Scientist: The target is UPF0102 protein M2299_003213, from Pseudomonadota.
Target sequence: MVAEHLQRGSAVETAAEQHLQQAGLQPRARNVRYRGGELDLVMDDAGTVVFVEVRYRARQDFGGGAASVDPRKCRRLIHAAQLYLQEHPAVANAPCRFDVVEATGEPPQLHWLRDAFRLDDC
Starting antibody Fv, heavy-chain then light-chain, each numbered sequentially: VH: EVQLVQSGAEVKKPGASVKVSCKASGYTFTNYGISWVRQAPGQRLEWMGYINPGDGKTKYNEKFTGRVTITRDTSASTAYMELSSLRSEDTAVYYCARGLGNEDIARLGAFAYWGQGTLVTVSS VL: DIQMTQSPSSLSASVGDRVTITCRASQDIDFELNWYQQKPGKAPKLLLYYSDYLQSGVPSRFSGSGSGTDYTLTISSLQPEDFATYFCQQYLKRPFTFGGGTKVEIK

Backbone model:
């Protein structure tokens, strides 16, 4: 039996990707995995490579308002993004950013946080 | 191809200053951070500091606080390191080095590309 | 600052030998460790990053392993061009710090 949270996670990622496509972003990759980190979605926004973290938020806000990523997870996301760019020379020198899509409720309501974190936030 | 070409060897007296240049080519200069690393004879490598060439922000090893200044000239694709109040123990080869990843996302600690090194000799 | 301790400080080996070099950090560095090769009069050359990822152009006889505070560089079959000094370096926290080096000499 596929765990319900795994099916929900995949459905939420699909909904997030569609939401971003409706806003004009183009998909590049999904569920990219490396030793030491992984990327949920990779999108293109007019020549900018956008690394998107998708998370299901079922509970109270963390406070602070902005998406917060613990330092270890942040370093792993940066590591994975670095590897992605090295493997894709066509975009290796492109500008890039990290976005977060938070999904809440059923059906999921999406909240897109552009530029959700930077190297200095880790 | 990525290249970092440094200025030539320098001989200085104690108390003087030295400014070493590092000209970058083969990539978009503003997209990758530049670190400065030195190696005294028979000693380990020592990270001195870093500059983000896009916005000019710097971070320094506190060991050198007050004596090291890192700058850049984006029109010349060149980074500079100036070390003041030189002492004999500052005799070393000074390297510039570029990080592995894009400045927007990368931690600047994995040095994939290095300049050829600049020997600075401090003697009375 | 995070202290990096390498061992051995030097070793002698023959072409074809398996060589193992160790690096210990004064605290958990969560795989954020690089390995460099340096030959006399030359700048360091990045071999491995994130403990075990091979830099482009580096032969597959170089490999990394380890976790936490203890990391290892292995050369599976030493070649004539591998006689050099090897350094580890952590990049978890600034200032980035390097090990003291391991000189690999021809026997």
């Amino acid at each position: 039996m596929v765990a319900e949270h795994l099916q929900r996670g995949s459905a939420v990622e699909t909904a997030a990707e569609q939401h971003l496509q409706q806003a004009g972003l183009q998909p590049r990759a999904r569920n990219v995995r490396y030793r030491g980190g992984e990327l949920d979605l990779v999108m293109d926004d007019a020549g900018t490579v956008v690394f998107v973290e998708v998370r299901y938020r079922a509970r109270q806000d963390f406070g602070g308002g902005a998406a917060s990523v613990d330092p270890r997870k942040c370093r792993r996301l940066i590591h994975a993004a670095q590897l992605y760019l090295q493997e894709h020379p066509a975009v290796a020198n492109a500008p890039c950013r990290f976005d977060v899509v938070e999904a809440t409720g059923e059906p999921p309501q999406l909240h897109w946080l552009r530029d959700a974190f930077r190297l200095d936030d880790c | 191809e990525v290249q970092l070409v440094q200025s030539g060897a320098e001989v200085k007296k104690p108390g003087a200053s030295v400014k070493v240049s590092c000209k970058a080519s083969g990539y978009t200069f503003t997209n990758y951070g530049i670190s400065w690393v030195r190696q005294a004879p028979g000693q380990r490598l020592e990270w001195m500091g870093y500059i983000n060439p896009g916005d000019g922000k710097t971070k320094y090893n506190e060991k050198f606080t007050g004596r090291v200044t890192i700058t850049r000239d984006t029109s010349a694709s060149t980074a500079y390191m100036e070390l003041s109040s030189l002492r004999s123990e500052d005799t070393a080869v000074y390297y510039c080095a570029r990080g592995l990843g894009n400045e927007d996302i990368a931690r600047l600690g994995a040095f994939a590309y290095w300049g050829q090194g600049t020997l600075v000799t401090v003697s009375s | 600052d995070i202290q990096m301790t390498q061992s051995p400080s030097s070793l002698s080996a023959s072409v074809g030998d398996r060589v193992t070099i160790t690096c210990r950090a004064s605290q958990d560095i969560d795989f954020e460790l690089n390995w460099y090769q340096q030959k006399p009069g030359k700048a360091p050359k990045l071999l491995l990053y994130y403990s075990d990822y091979l830099q482009s152009g580096v032969p597959s006889r170089f490999s990394g392993s380890g976790s936490g505070t203890d990391y290892t560089l292995t050369i599976s079959s030493l070649q004539p061009e591998d006689f050099a000094t090897y350094f580890c370096q952590q990049y978890l926290k600034r200032p980035f710090t390097f090990g003291g080096g391991t000189k690999v000499e021809i026997k």
Structures and outcomes alike are computed: a prediction model's view of the interface decides each result, and nothing here is measured in an assay. First, heavy-chain A106P, in CDR-H3. Does it rate as positive, negative or null for affinity?

Colleague: Strongly negative, by prediction, so the starting design remains the incumbent. Ala106 only grazes the target's Ile78 and Leu119, and with Pro106 the model no longer settles on a confident placement. Proline restricts the backbone, so a likely reason is that the loop can't keep its shape.

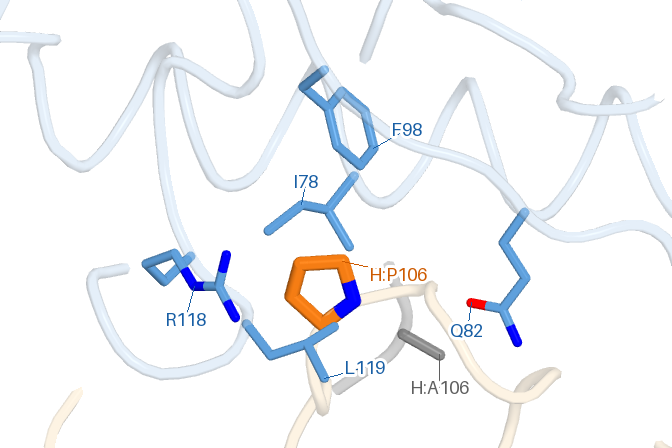
Close-up of heavy-chain A106P, with the old side chain in gray, the new one in orange and target residues including Ile78, Phe98 and Leu119 in blue. Only one of the repeated predictions is pictured each time, with dashes for its possible hydrogen bonds; the discussion ignores those that don't recur across predictions.

Scientist: Next, light-chain F31G + D52S, one substitution in CDR-L1 and one in CDR-L2. Does this mutant outperform the incumbent at binding?

Colleague: No, it is predicted to underperform by a wide margin, and the incumbent stays. Phe31 has only a glancing contact with the target's Arg76, while Asp52 forms a salt bridge with the target's Arg35. Neither contact survives in a pose the model trusts. Ser52 has no charge to pair with arginine, which may contribute, but the two changes came together and neither can be blamed alone.

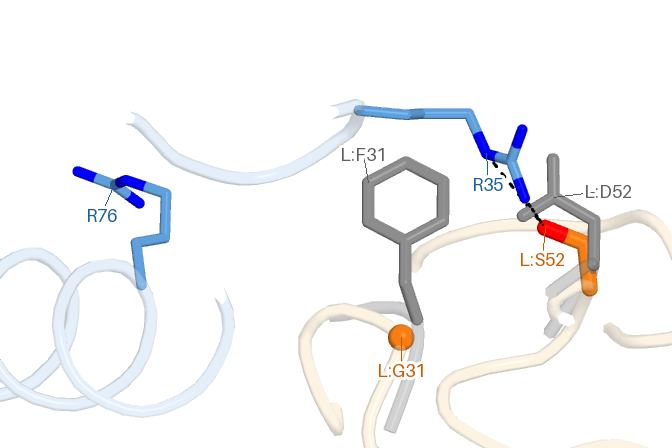
Close-up of light-chain F31G + D52S, with target residues Arg35 and Arg76.

Scientist: Now heavy-chain L100K + light-chain Y53K. Is complex formation favoured or disfavoured?

Colleague: Heavily disfavoured, according to the model, so nothing is carried forward. In the incumbent, heavy-chain Leu100 in CDR-H3 rests against the target's Gln82. Light-chain Tyr53 in CDR-L2 hydrogen-bonds to the backbone of the target's Arg35 and lies against Arg35, His79 and Leu83. Neither lysine is placed with confidence. Lys53 would bring positive charge towards Arg35, a plausible handicap, though the pair doesn't show which substitution does the damage.

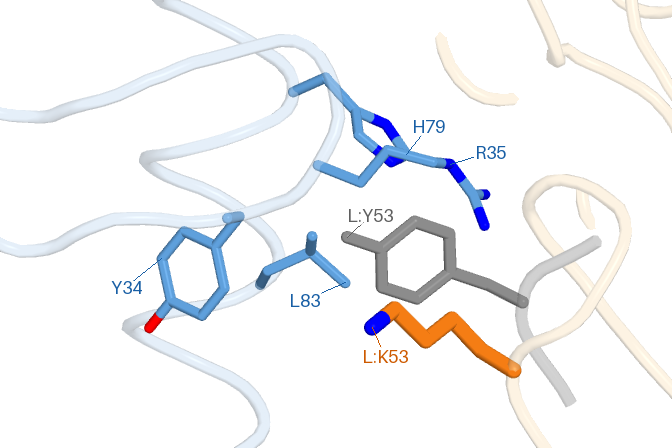
Close-up of light-chain Y53K, with target residues Tyr34, Arg35, His79 and Leu83.

Scientist: Should heavy-chain A106T + light-chain Y50Q be avoided?

Colleague: Yes, predicted binding drops sharply, and the incumbent holds. Ala106 makes only slight contact with the target's Ile78 and Leu119. Light-chain Tyr50, in CDR-L2, does more: it packs against the target's Gly36 and His79 and hydrogen-bonds to Arg76. The mutant gives no dependable pose. Gln50 lacks the aromatic ring that covers His79, which may matter, but Thr106 could equally be responsible.

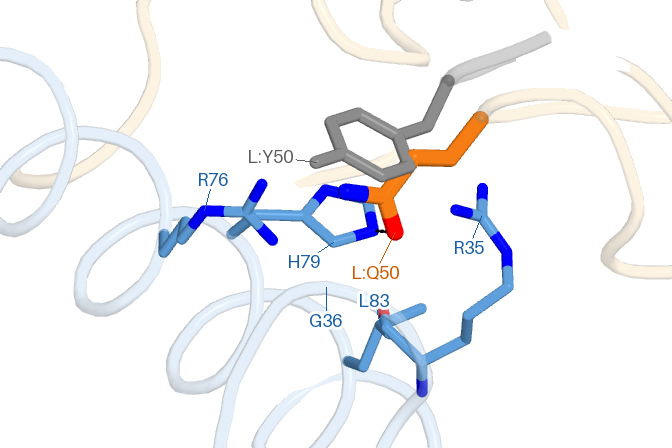
Close-up of light-chain Y50Q, with target residues Arg35, Gly36, Arg76, His79 and Leu83.

Scientist: Take heavy-chain L100Q by itself. Does the mutant show enhanced affinity over the incumbent?

Colleague: No, it is predicted to be greatly diminished, and the incumbent is unchanged. Leu100 packs on the target's Gln82, a helix residue, and the model has no reliable position for Gln100. Glutamine gives up a greasy side chain for a polar one, but losing that single contact doesn't obviously account for so large a fall.

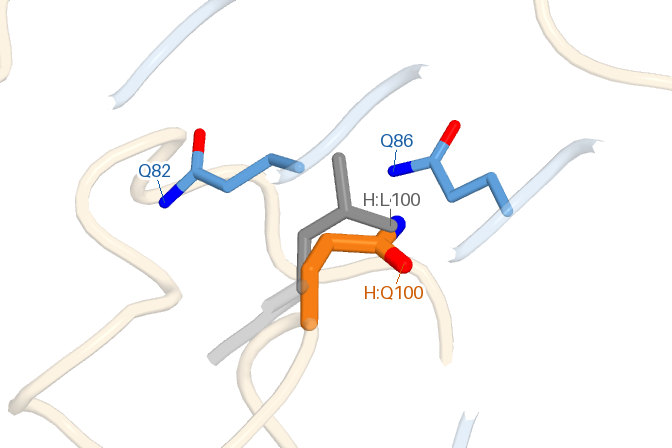
Close-up of heavy-chain L100Q, with target residues Gln82 and Gln86.

Scientist: Light-chain D30T, in CDR-L1. Does this mutant retain less affinity for the target than the incumbent?

Colleague: Yes, far less by prediction, so Asp30 stays. Its negative charge forms salt bridges with the target's Arg72, Arg75 and Arg76, and it also packs on Arg72. Thr30 is neutral and can't replace those charge pairs, the likeliest reason the model loses confidence in the complex.

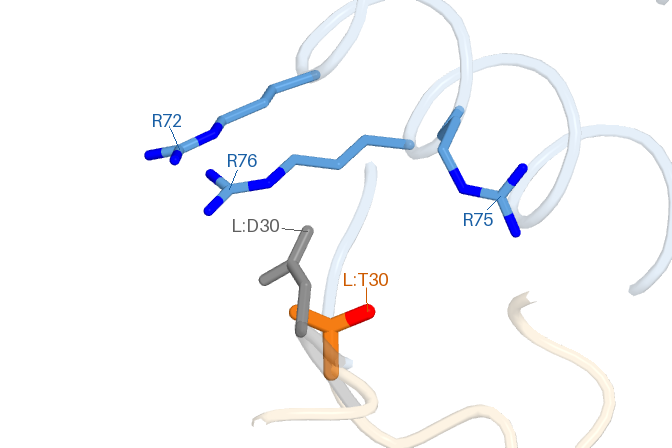
Close-up of light-chain D30T, with target residues Arg72, Arg75 and Arg76.

Scientist: Light-chain E32D is also in CDR-L1, but keeps the charge. Positive, negative or null for affinity?

Colleague: Negative, most likely, though the predicted loss is smaller than for D30T. The incumbent is kept. Glu32 makes a salt bridge with the target's Arg75, and Asp32 isn't confidently placed there. Since the charge is the same, the shorter side chain probably reaches Arg75 less well.

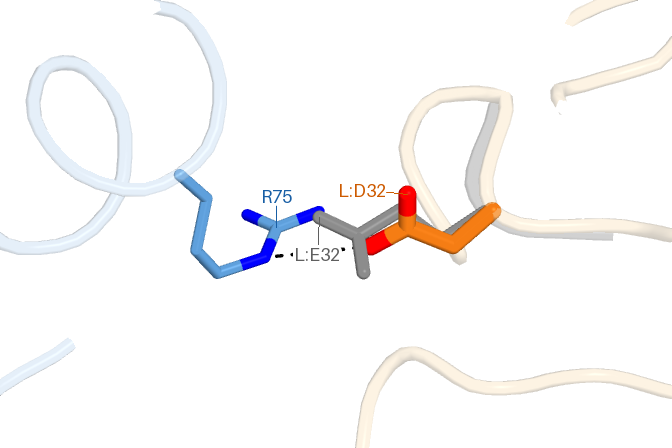
Close-up of light-chain E32D, with target residue Arg75.

Scientist: Heavy-chain D104F, in CDR-H3. Does it outperform the incumbent?

Colleague: Yes, it is predicted to outperform, and it becomes the new incumbent. Asp104 hydrogen-bonds to the backbone of the target's Cys96 and packs on that residue. Phe104 packs on the target's Pro95 instead, while heavy-chain Asn102 gains a hydrogen bond to the backbone of Ala92. An aromatic ring against proline plausibly suits this spot better than a charged side chain.

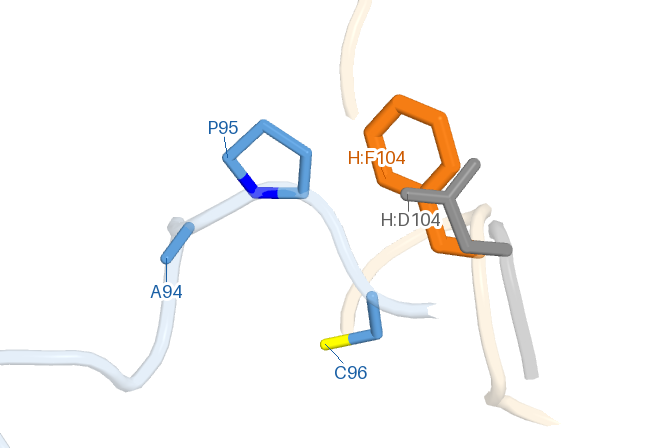
Close-up of heavy-chain D104F, with target residues Ala94, Pro95 and Cys96.

Scientist: With Phe104 in place, try light-chain E32D again. Is complex formation favoured or disfavoured?

Colleague: Disfavoured, in the model's view, and the D104F design remains the incumbent. Glu32 still pairs with the target's Arg75 before the change, and Asp32 again has no trustworthy pose. The same inference fits both backgrounds: the right charge on a shorter side chain doesn't serve this arginine as well.

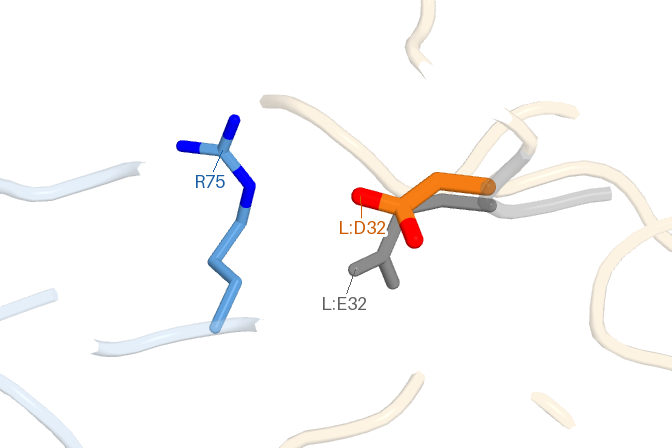
Close-up of light-chain E32D in the D104F background, with target residue Arg75.

Scientist: Heavy-chain N31S + E103S, in CDR-H1 and CDR-H3. Should this be avoided?

Colleague: No, it is predicted to improve binding, and both substitutions are carried forward. Asn31 has only marginal contact with the target's Asn93 in the incumbent. Ser31 packs on Asn93 and hydrogen-bonds to its backbone. Glu103 just brushes the target's Leu119, and Ser103 has no lasting contact. The small polar Ser31 may fit well beside Asn93, but the gain belongs to the pair, since neither change is tested alone.

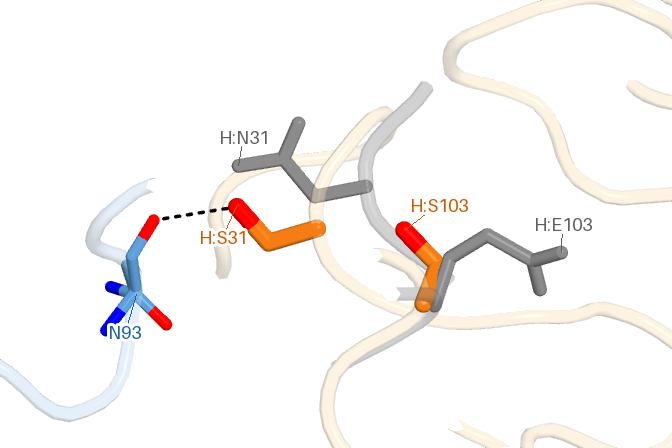
Close-up of heavy-chain N31S + E103S, with target residue Asn93.

Scientist: Back to heavy-chain L100Q, now on this design. Does the mutant show enhanced affinity over the incumbent?

Colleague: No, the two are predicted to be comparable, so Leu100 stays. Here Leu100 packs on the target's Gln86, and Gln100 makes only light contact with it. The same substitution was predicted to be very damaging in the starting design, so its effect depends on the background. The contacts don't show why.

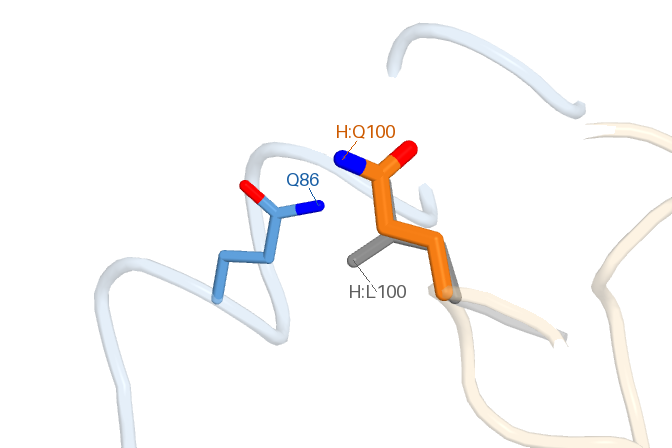
Close-up of heavy-chain L100Q in the improved background, with target residue Gln86.

Scientist: Heavy-chain N102H, in CDR-H3. Does it retain less affinity than the incumbent?

Colleague: Yes, less by prediction, and Asn102 is kept. Asn102 packs on the target's Leu85 and hydrogen-bonds to the backbones of Ala92 and Ala94. His102 keeps Leu85 and the Ala94 bond and adds packing on Asn93, but loses the bond to Ala92. Nearby, Phe104 leaves Pro95 for Phe98 and Leu119, and Ile105 swaps Phe98 for Ile78. The bulkier ring may disturb the loop, with the new contacts failing to compensate.

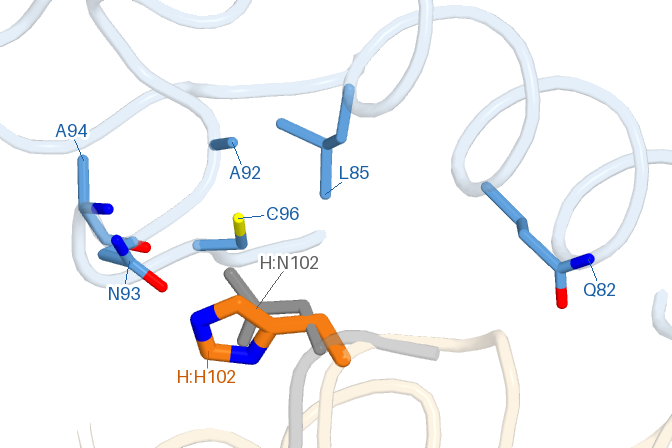
Close-up of heavy-chain N102H, with target residues including Leu85, Ala92, Asn93 and Ala94.

Scientist: Light-chain D52S, this time without F31G. Positive, negative or null?

Colleague: Null, most likely, so the incumbent doesn't change. Asp52 has a salt bridge with the target's Arg35, and Ser52 replaces it with a hydrogen bond to the same residue. Light-chain Glu32 also loses its packing on Arg75. A polar contact with Arg35 may be enough here. That doesn't convict F31G in the earlier pair, because the background has changed too.

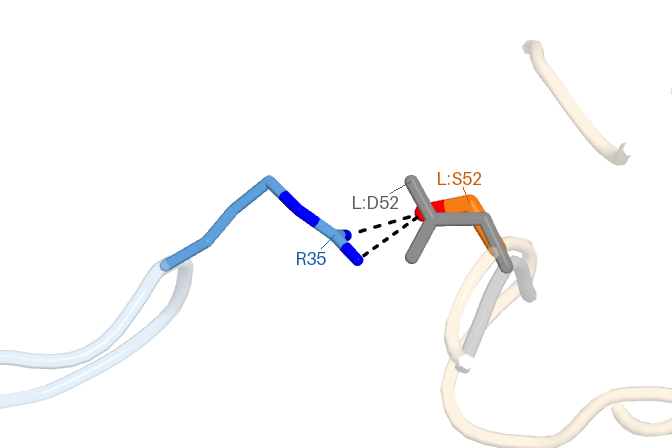
Close-up of light-chain D52S, with target residue Arg35.

Scientist: Light-chain R94G, in CDR-L3. Does it outperform the incumbent?

Colleague: No, they are predicted to perform alike, and Arg94 stays. Neither Arg94 nor Gly94 has a stable contact with the target. Elsewhere, heavy-chain Thr28 gains a hydrogen bond to the target's Asn93, while heavy-chain Arg107 loses one to the backbone of Cys122. With no contact at stake at position 94, a neutral result is unsurprising.

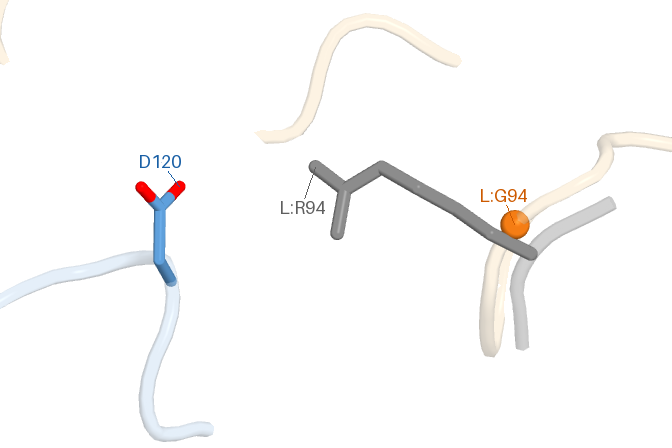
Close-up of light-chain R94G, with target residue Asp120.

Scientist: Heavy-chain L108G, near the end of CDR-H3. Is complex formation favoured or disfavoured?

Colleague: Favoured, by prediction, and Gly108 joins the incumbent. Neither Leu108 nor Gly108 touches the target steadily, so any benefit must be indirect. Heavy-chain Thr28 gains a hydrogen bond to the target's Asn93, and light-chain Arg94 gains a salt bridge with Asp120. Glycine's flexibility might let the loop settle differently, but the contacts don't prove it.

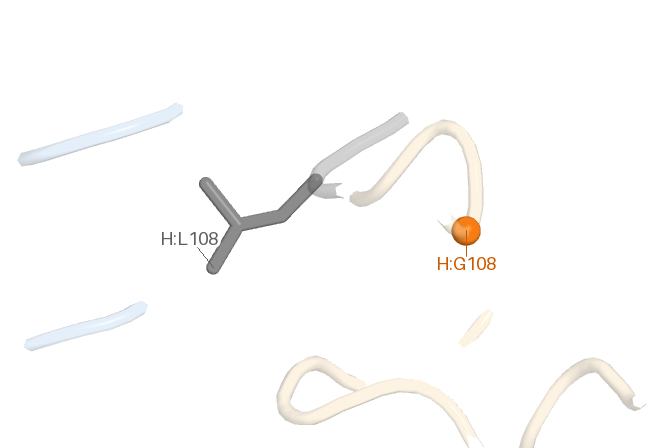
Close-up of heavy-chain L108G, with the old binder laid onto the new pose and no target residue close enough to be drawn.

Scientist: Heavy-chain S31R + light-chain R94K. Should this be avoided?

Colleague: Not necessarily; it is predicted to be neutral, and the incumbent stands. Arg31 keeps what Ser31 has, packing on the target's Asn93 and a hydrogen bond to its backbone. Lys94 loses Arg94's salt bridge with the target's Asp120, despite keeping the positive charge. That bridge may add little, though an offsetting effect from Arg31 can't be excluded.

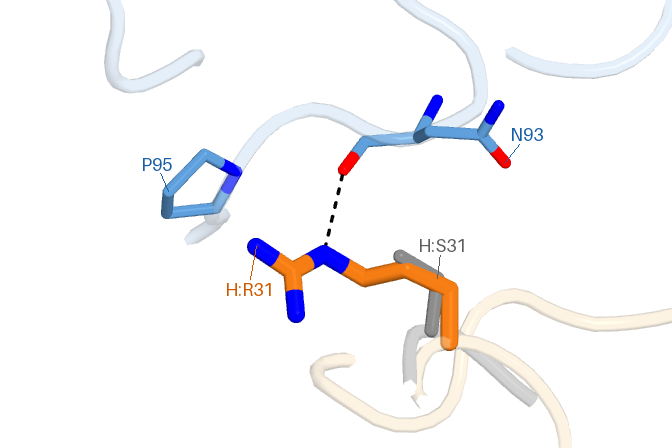
Close-up of heavy-chain S31R, with target residues Asn93 and Pro95.

Scientist: Which design is best overall?

Colleague: The L108G mutant, which carries heavy-chain N31S + E103S + D104F + L108G. It is predicted to be far better than the starting design, with moderate confidence in its interface.
Final design: VH: EVQLVQSGAEVKKPGASVKVSCKASGYTFTSYGISWVRQAPGQRLEWMGYINPGDGKTKYNEKFTGRVTITRDTSASTAYMELSSLRSEDTAVYYCARGLGNSFIARGGAFAYWGQGTLVTVSS VL: DIQMTQSPSSLSASVGDRVTITCRASQDIDFELNWYQQKPGKAPKLLLYYSDYLQSGVPSRFSGSGSGTDYTLTISSLQPEDFATYFCQQYLKRPFTFGGGTKVEIK

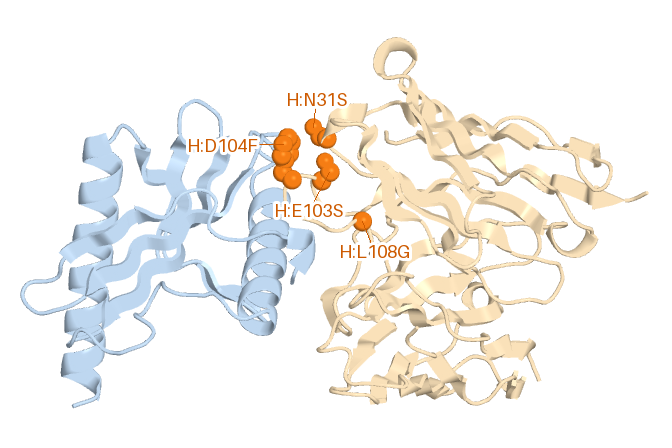
The whole final complex, with the target in pale blue, the binder in pale orange and the side chains that differ from the start as orange spheres.

Scientist: So what does this target want from a binder?

Colleague: The predictions favor negative charge from the light chain against the target's arginines. Asp30 faces Arg72, Arg75 and Arg76, and neutral threonine does badly there. At position 32, glutamate beats the shorter aspartate in both backgrounds. Position 52 is more forgiving: serine alone is neutral in an improved design.

Keeping Tyr50 and Tyr53 around Arg35, His79 and Leu83 looks prudent, though both were changed only alongside other residues.

In CDR-H3, the predictions favor an aromatic at 104 near Pro95 and asparagine at 102 for the backbones of Ala92 and Ala94. Proline at 106 is best avoided; threonine there is suspect, but was tested only with Y50Q. Leu100 is the safer choice, since glutamine ranges from very harmful to neutral. Gly108 helps for reasons the contacts leave open.

In CDR-H1, Ser31 suits Asn93, with its share of the paired gain unresolved. Light-chain position 94 appears tolerant, so it is a weak place to look for affinity.